# Design review: a nanobody against a bacterial Hsp90 ATPase activator homologue

The target is a bacterial Activator of Hsp90 ATPase homologue 1/2-like C-terminal domain-containing protein.

Target sequence, possibly a single domain: MATKHIIWRLHLKSPPKHVFTLLNTAEGRERFWCEKSSETDTGILFEFPNGMKYIGKVYERATDKVFKIDYFHSSVAFELEKNAIGGTDLTLTNSRVSNDEYEQMKAGWVSVLLNLKAVADFGIDLRNHDQGKTWDQGYVDN

Starting nanobody, numbered sequentially along the chain: DVQLVESGGGLVQPGGSLRLSCAASESISSDSRMAWYRQGPGEQRELVAVIFPDDYTQYADSVKGRFTISRDNAKNMVYLLMSNLRPEDTAVYYCNRFIPGPWGQGTQVTVSS

Co-folded model of the target and the binder:
């Protein structure tokens, strides 16, 4: 079955070091991406509001530049470049996305990326944190 | 749009077993995630089980070890085998692709002595 790629860009006021810390630490990921996260011997554990869990193998951690992992049997890379205002121009590339999952994953990344911007640049958590009001049930804010 | 129809529910005694079926109107891609949810009286709908494209499975803690999700892509079917049923498993059970979308009618499971 053919696969697809998703590419998104995000313009942040926060510098690459801060953005990388949000991606690369459990505490950071918990602020925008999942409810609980931890490092395990096989990868990064993500626990989502509906109780689903996933362990993603780490492919690359280039400090302040690249964070790349396995994510639901696809590959996601966050590439960080310092921009002209001292912030970050972030490129998300999600590779090997199945055709049947493409639209859901594409939309889901928009939600995650806007949560990241809200936390990084404004210190605001946009998520509802309700286990019955989650993405898979049609809620864009969880 | 794929339409999904749940069946196989019924009244069973505690400790009993049921197999729920989910019939899809079109081919289910082997690359799709499929899931079972349930909603008890006055409760929010909750995720029960997920089957991933590589047939890896994940379960809610409350049903782990008692329920098994499986699929037969040749027949466009997804199943939930429920064993050692308890009164708290009483709910309407729904299948869906693990994405936002419309819900079917569901199938009622009632566990009562």
């Amino acid at each position: 079955m053919a696969t697809k790629h998703i590419i998104w860009r995000l313009h942040l006021k926060s510098p690459p070091k801060h953005v990388f810390t949000l991606l690369n630490t459990a505490e950071g990921r918990e602020r925008f991406w999942c409810e609980k996260s931890s490092e395990t011997d096989t990868g990064i554990l993500f626990e989502f509001p509906n109780g689903m869990k996933y362990i993603g193998k780490v492919y690359e951690r280039a400090t302040d530049k690249v964070f790349k992992i396995d994510y639901f049997h696809s590959s996601v890379a966050f590439e960080l470049e310092k921009n002209a205002i001292g912030g970050t121009d972030l490129t998300l590339t999600n590779s090997r996305v199945s055709n049947d999952e493409y639209e859901q994953m594409k939309a889901g990344w928009v939600s995650v990326l806007l949560n990241l911007k809200a936390v990084a640049d404004f210190g605001i958590d946009l998520r509802n944190h309700d286990q019955g009001k989650t993405w898979d049930q049609g809620y864009v804010d969880n | 749009d794929v339409q999904l129809v749940e069946s196989g529910g019924g009244l069973v005694q505690p400790g009993g077993s049921l197999r729920l079926s989910c019939a899809a109107s079109e081919s289910i891609s082997s690359d799709s995630r499929m899931a079972w949810y349930r909603q008890g009286p006055g409760e929010q709908r909750e995720l029960v089980a997920v089957i991933f494209p590589d047939d890896y499975t994940q379960y809610a803690d409350s049903v782990k070890g008692r329920f098994t999700i499986s699929r037969d892509n040749a027949k466009n079917m997804v199943y939930l085998l429920m064993s050692n049923l308890r009164p708290e498993d009483t709910a309407v059970y729904y299948c869906n692709r693990f994405i936002p979308g419309p819900w079917g009618q569901g199938t009622q499971v009632t566990v009562s002595s």

All structures and changes in binding described here are predicted by computation, not measured.

## CDR1 and CDR3

The first mutant combines S29N in CDR1 with R97L in CDR3. Both original residues engage target D100, S29 through a hydrogen bond and packing, and R97 through a salt bridge. Predicted affinity is lower than for the starting design, which remains the reference, meaning the best design so far. The mutant cannot be placed confidently on the target. Losing the charge pair is a plausible cause, though S29N may contribute.

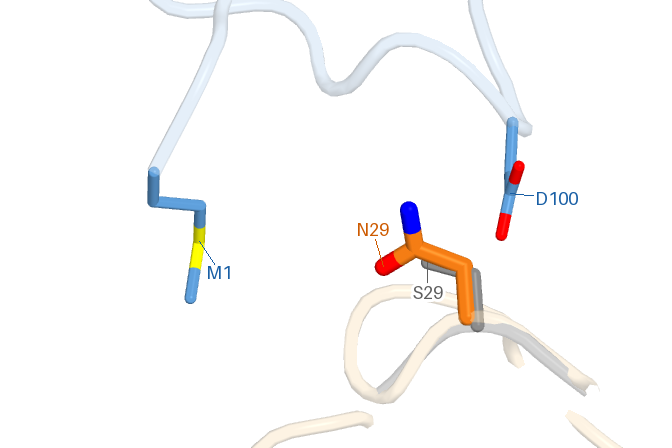
S29N beside target M1 and D100, with the old side chain in gray, the new one in orange and target residues in blue. The close-ups each come from a single predicted structure, whose polar contacts are dashed; only those that persist from model to model count as bonds in the text.

S32T alters a CDR1 serine that hydrogen-bonds to target D100, while P100G replaces a CDR3 proline resting against target G138. The pair is predicted to destabilize the complex. No reliable binding geometry emerges, but threonine's methyl group could crowd the hydrogen bond, and glycine could loosen a loop that proline restrains.

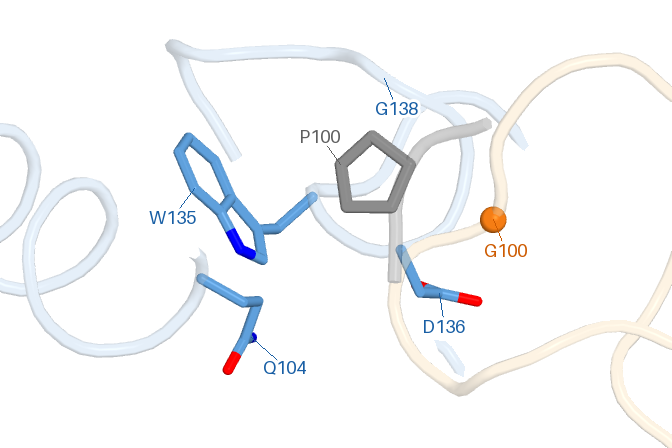
P100G, overlaid on the reference pose, near target Q104, W135, D136 and G138.

S32N changes the same serine, this time alongside F98W in CDR3, where phenylalanine lies against target M52 and D136. The predicted effect is negative. With the binding mode uncertain, one can only suggest that the larger side chains fit less well.

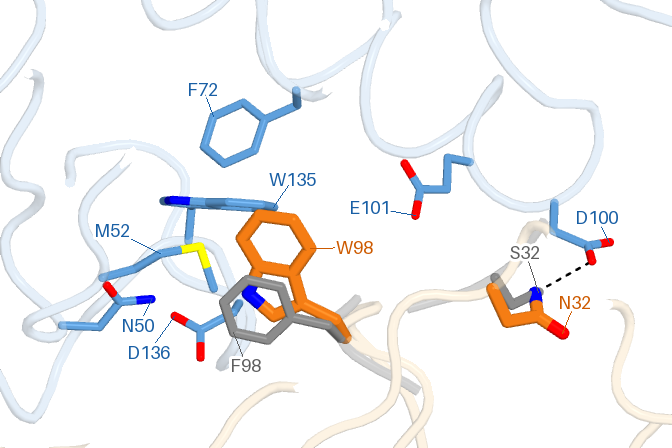
F98W and S32N with target M52, D100, E101, W135 and D136.

D31Y replaces a CDR1 aspartate touching target M1 and S98, and F98I replaces the ring beside target M52 and D136. This mutant is predicted to stabilize the complex greatly, and it becomes the reference. Binder I98 keeps both neighbours and adds packing and a backbone hydrogen bond to target W135, whereas Y31 only grazes target D100. In the framework, R45 gains a hydrogen bond to target Q137 and L47 reaches target M52, although S29 in CDR1 loses its hydrogen bond to target D100. A compact hydrophobic side chain may let CDR3 settle closer, but neither substitution is tested alone.

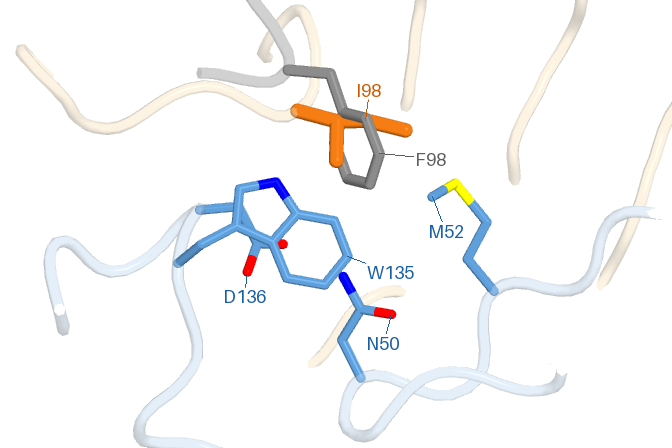
F98I among target N50, M52, W135 and D136.

## The loops facing target E101 and F72

With Y31 and I98 carried forward, the next mutant introduces R33Y and F52L. Binder R33 forms a salt bridge with target E101, and F52 in CDR2 leans on target F72. Predicted affinity is much lower, and no dependable complex is modelled. Tyrosine cannot supply arginine's charge and leucine lacks an aromatic face, so either loss could matter.

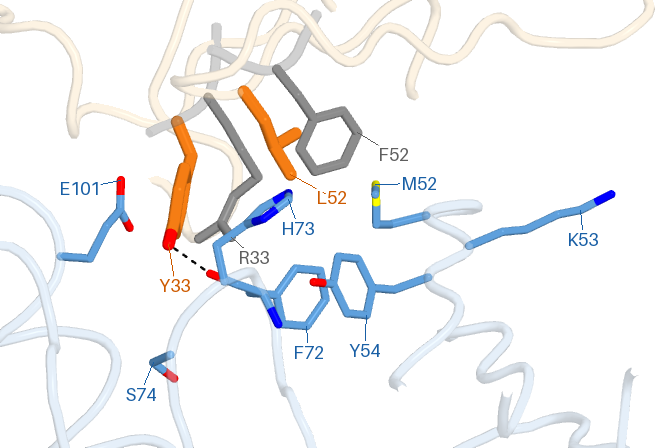
R33Y and F52L near target K53, F72 and E101.

S32T and R33S change adjacent CDR1 residues. In the reference, S32 hydrogen-bonds to target S98 and D100 and touches target E101, the partner of binder R33. The mutant is far inferior by the score. Its placement is unresolved, but a short, neutral serine at position 33 seems a poor match for this acidic patch.

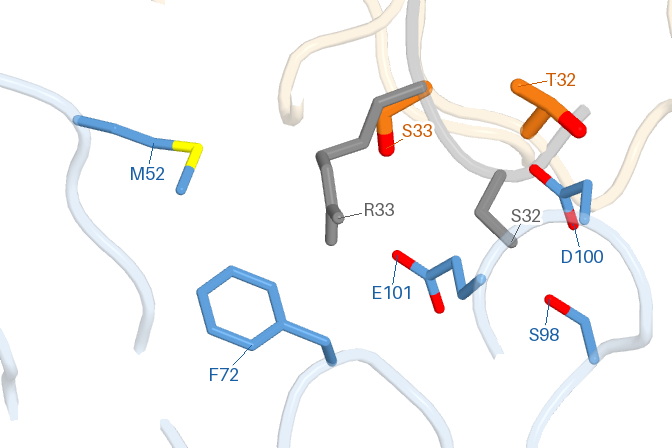
S32T and R33S, superimposed on the reference pose, with target S98, D100 and E101.

F52Q replaces the ring next to target F72, and G101R adds a side chain where CDR3 just brushes target D136. The predicted effect is strongly negative, leaving no trustworthy view of the contacts. Although arginine can pair with aspartate, this loop may need glycine's small size or backbone freedom. The polar replacement at position 52 is another possible cause.

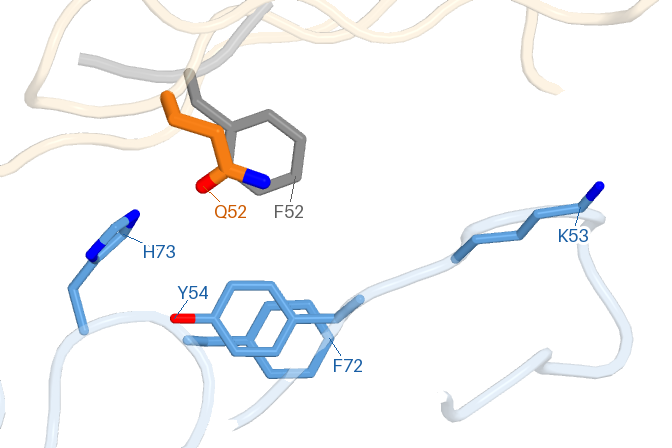
F52Q beside target K53, Y54, F72 and H73.

## CDR3 against target Q104 and W135 to G138

I98S and P100S put two serines into CDR3. Binder I98 contacts target M52, W135 and D136, while P100 meets target Q104 and G138. The substitutions are predicted to destabilize the complex severely. The nanobody finds no convincing position, perhaps because serine offers neither isoleucine's nonpolar surface nor proline's rigidity.

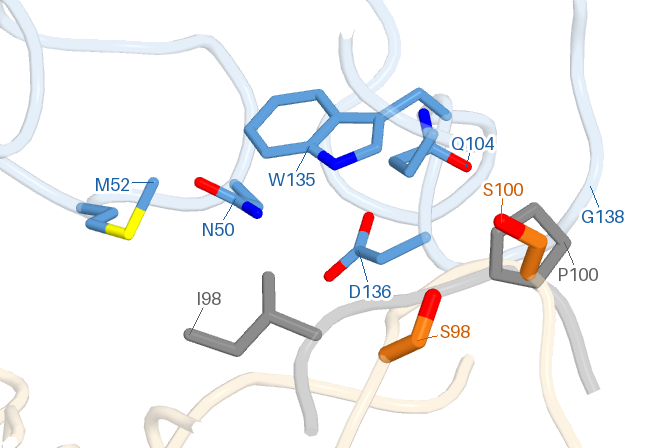
I98S and P100S, laid over the reference pose, with target M52, Q104, W135 and G138.

Y31F removes the hydroxyl from a residue at the edge of target D100, and I98Q puts an amide where isoleucine meets target M52, W135 and D136. Predicted affinity is far lower, and the geometry is uncertain. Glutamine retains more bulk than serine, so the two mutants together suggest that position 98 needs nonpolar character, though each carries a second change.

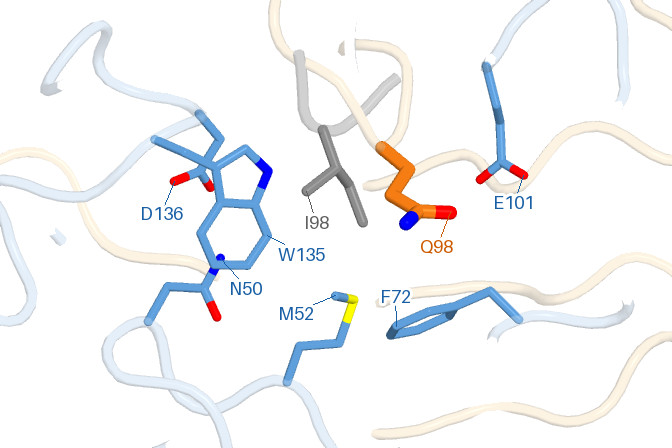
I98Q, overlaid on the reference pose, near target M52, W135 and D136.

I99P and G101D flank the CDR3 proline, replacing an isoleucine against target Q104 and the glycine near target D136. The result is much inferior by the score, with no well-defined complex. Consecutive prolines may distort the loop, and the new aspartate may repel target D136.

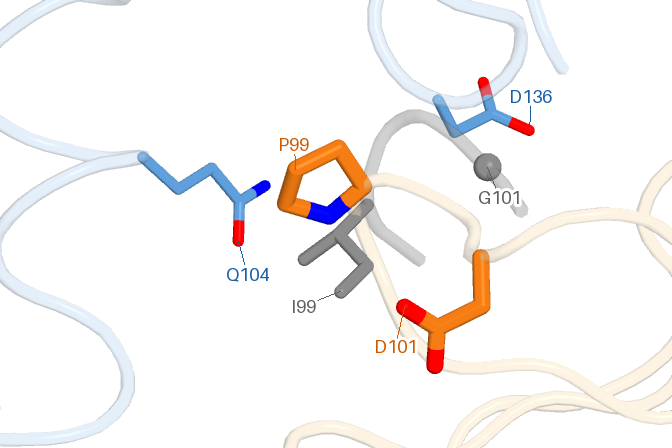
I99P and G101D with target Q104 and D136.

Y31T shortens the residue skimming target D100, while P100D replaces the binder proline beside target Q104 and G138. The predicted effect is large and negative. Contacts cannot be assigned reliably, but an aspartate here would give up proline's constraint and bring negative charge near target D136, either of which could be costly.

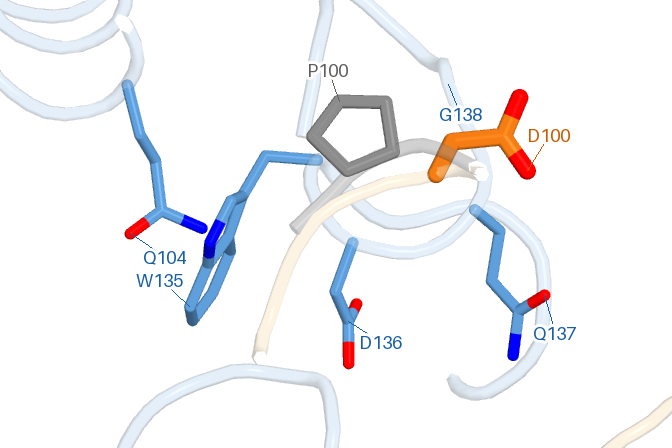
Binder P100D near target Q104 and W135 to G138.

I99V trims the side chain touching target Q104, and P100N replaces the proline against target Q104 and G138. Predicted affinity is lower. Binder V99 still reaches target Q104, but N100 retains only target G138, and I98 loses its backbone hydrogen bond to target W135. These neighbours may help position the backbone of residue 98.

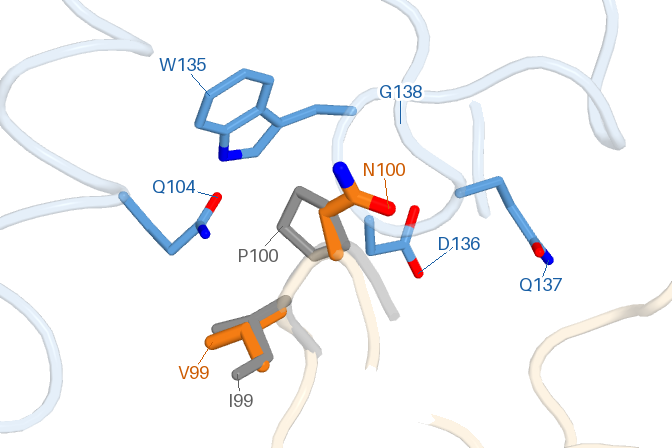
I99V and P100N beside target Q104, W135 and G138.

## CDR2 and the end of CDR1

R33H changes the salt-bridge partner of target E101. It comes with Q58W in CDR2, where glutamine lies along target K53 and hydrogen-bonds to its backbone. The pair is predicted to destabilize the complex markedly, and no credible arrangement is found. Histidine is shorter than arginine and mostly neutral, and tryptophan probably cannot reproduce glutamine's bonding geometry.

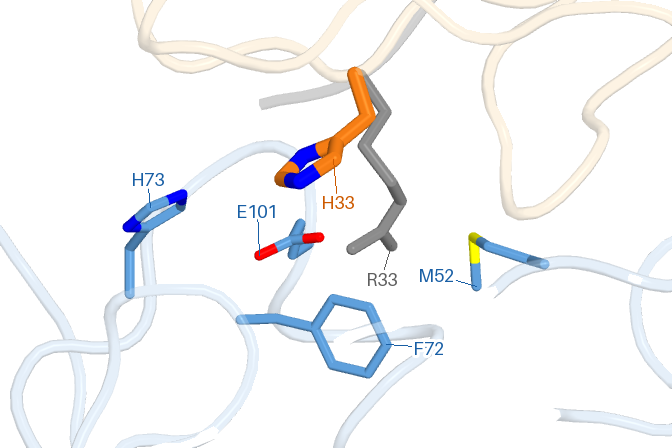
R33H, superimposed on the reference pose, with target M52, F72, H73 and E101.

M34L in CDR1 and Y56N in CDR2 alter residues that have no persistent contact with the target. Predicted affinity is higher, and both substitutions join the reference. Neither new residue makes a steady contact, and binder F52 no longer rests on target F72, so the contacts do not explain the gain. An effect on internal packing or loop shape is possible.

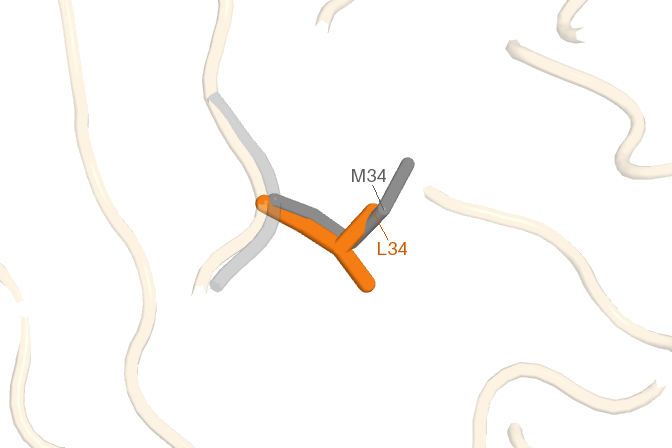
M34L, with no target residue close enough to be drawn.

## Binder position 99 and target Q104

On this reference, Y31I replaces a tyrosine now packed against target D100, and I99F enlarges the residue beside target Q104. The mutant is far inferior by the score. Yet F99 spreads across target E101, Q104, M105 and W135, and binder R33, Q44 and V50 gain interactions. Meanwhile, framework Y37 loses its packing with target D136, and Q44 and R45 lose hydrogen bonds to target D130 and Q137, respectively. The added contacts may not repay the disturbed framework or the loss of Y31.

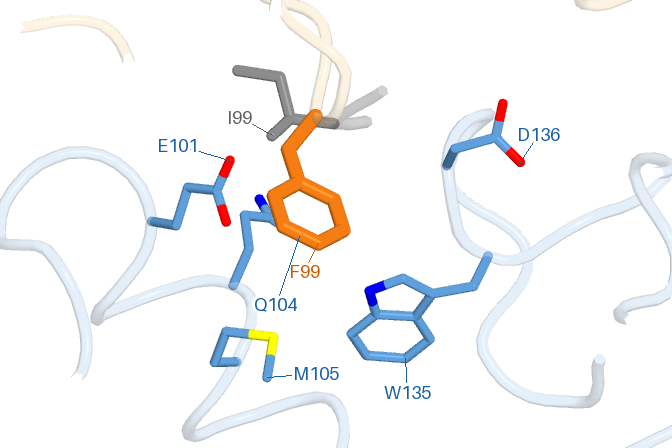
I99F among target E101, Q104, M105 and W135.

F52I accompanies I99F in another mutant. In the reference, F52 makes only glancing contact with target K53, and I99 sits against target Q104. Predicted affinity is much lower, with no secure placement of the nanobody. The light contact at position 52 hardly explains this, though its ring might support the shape of CDR2.

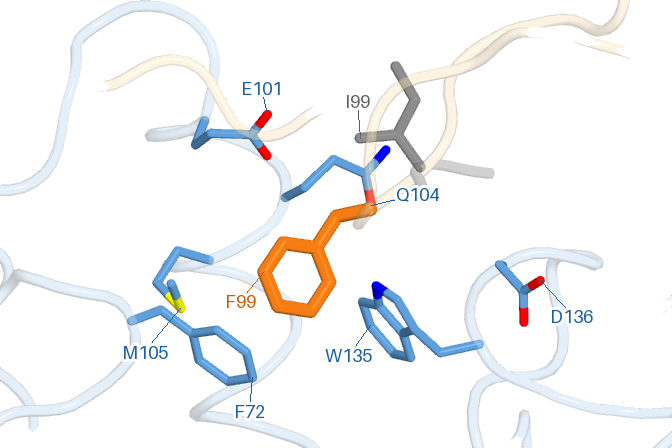
I99F near target F72, E101, Q104, M105 and W135.

P53G, at a CDR2 proline with no lasting target contact, is likewise paired with I99F beside target Q104. Predicted affinity is essentially unchanged, and the reference stays. Here F99 touches only target Q104. Binder P100 gains contact with target W135, while I98 loses both its packing and its backbone hydrogen bond there. Phenylalanine is therefore tolerable in at least one setting: the two preceding losses may owe more to Y31I and F52I, or P53G may compensate for it.

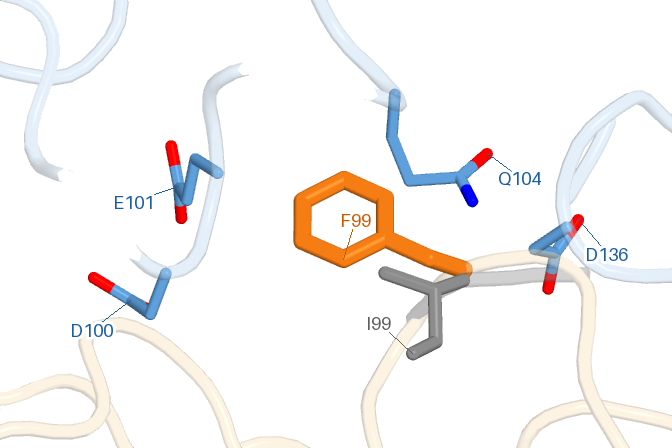
I99F with target D100, E101, Q104 and D136.

## The whole interface

The best design carries D31Y, M34L, Y56N and F98I. Its interface is modelled with confidence, and its predicted affinity is far higher than that of the starting nanobody.

Final sequence: DVQLVESGGGLVQPGGSLRLSCAASESISSYSRLAWYRQGPGEQRELVAVIFPDDNTQYADSVKGRFTISRDNAKNMVYLLMSNLRPEDTAVYYCNRIIPGPWGQGTQVTVSS

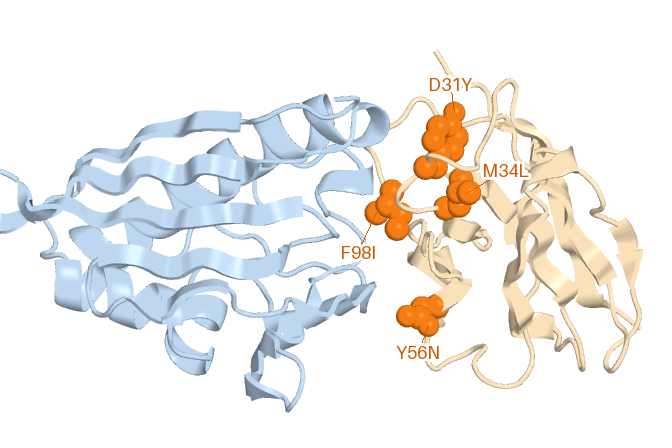
The final complex, with the target in pale blue, the binder in pale orange and the substituted side chains as orange spheres.

The predictions favor a binder that meets target D100 and E101 with arginines at positions 97 and 33 and a small hydrogen-bonding serine at 32. Against target M52 and W135 they favor a compact hydrophobic residue at 98, followed by I99 on target Q104 and P100 on target G138. Binder Q58 supplies a hydrogen bond to target K53. The framework also takes part, with Y37, Q44 and R45 bonding to target D130, D136 and Q137 between them, and L47 covering target N50 and M52.

The predictions also favor keeping Y31, L34, F52, N56 and G101, despite their sparse contacts. They disfavor removing either interface salt bridge, making position 98 polar, replacing P100 or putting a charge at binder position 101. Because every mutant changes two residues, each of these preferences for a single position remains an inference.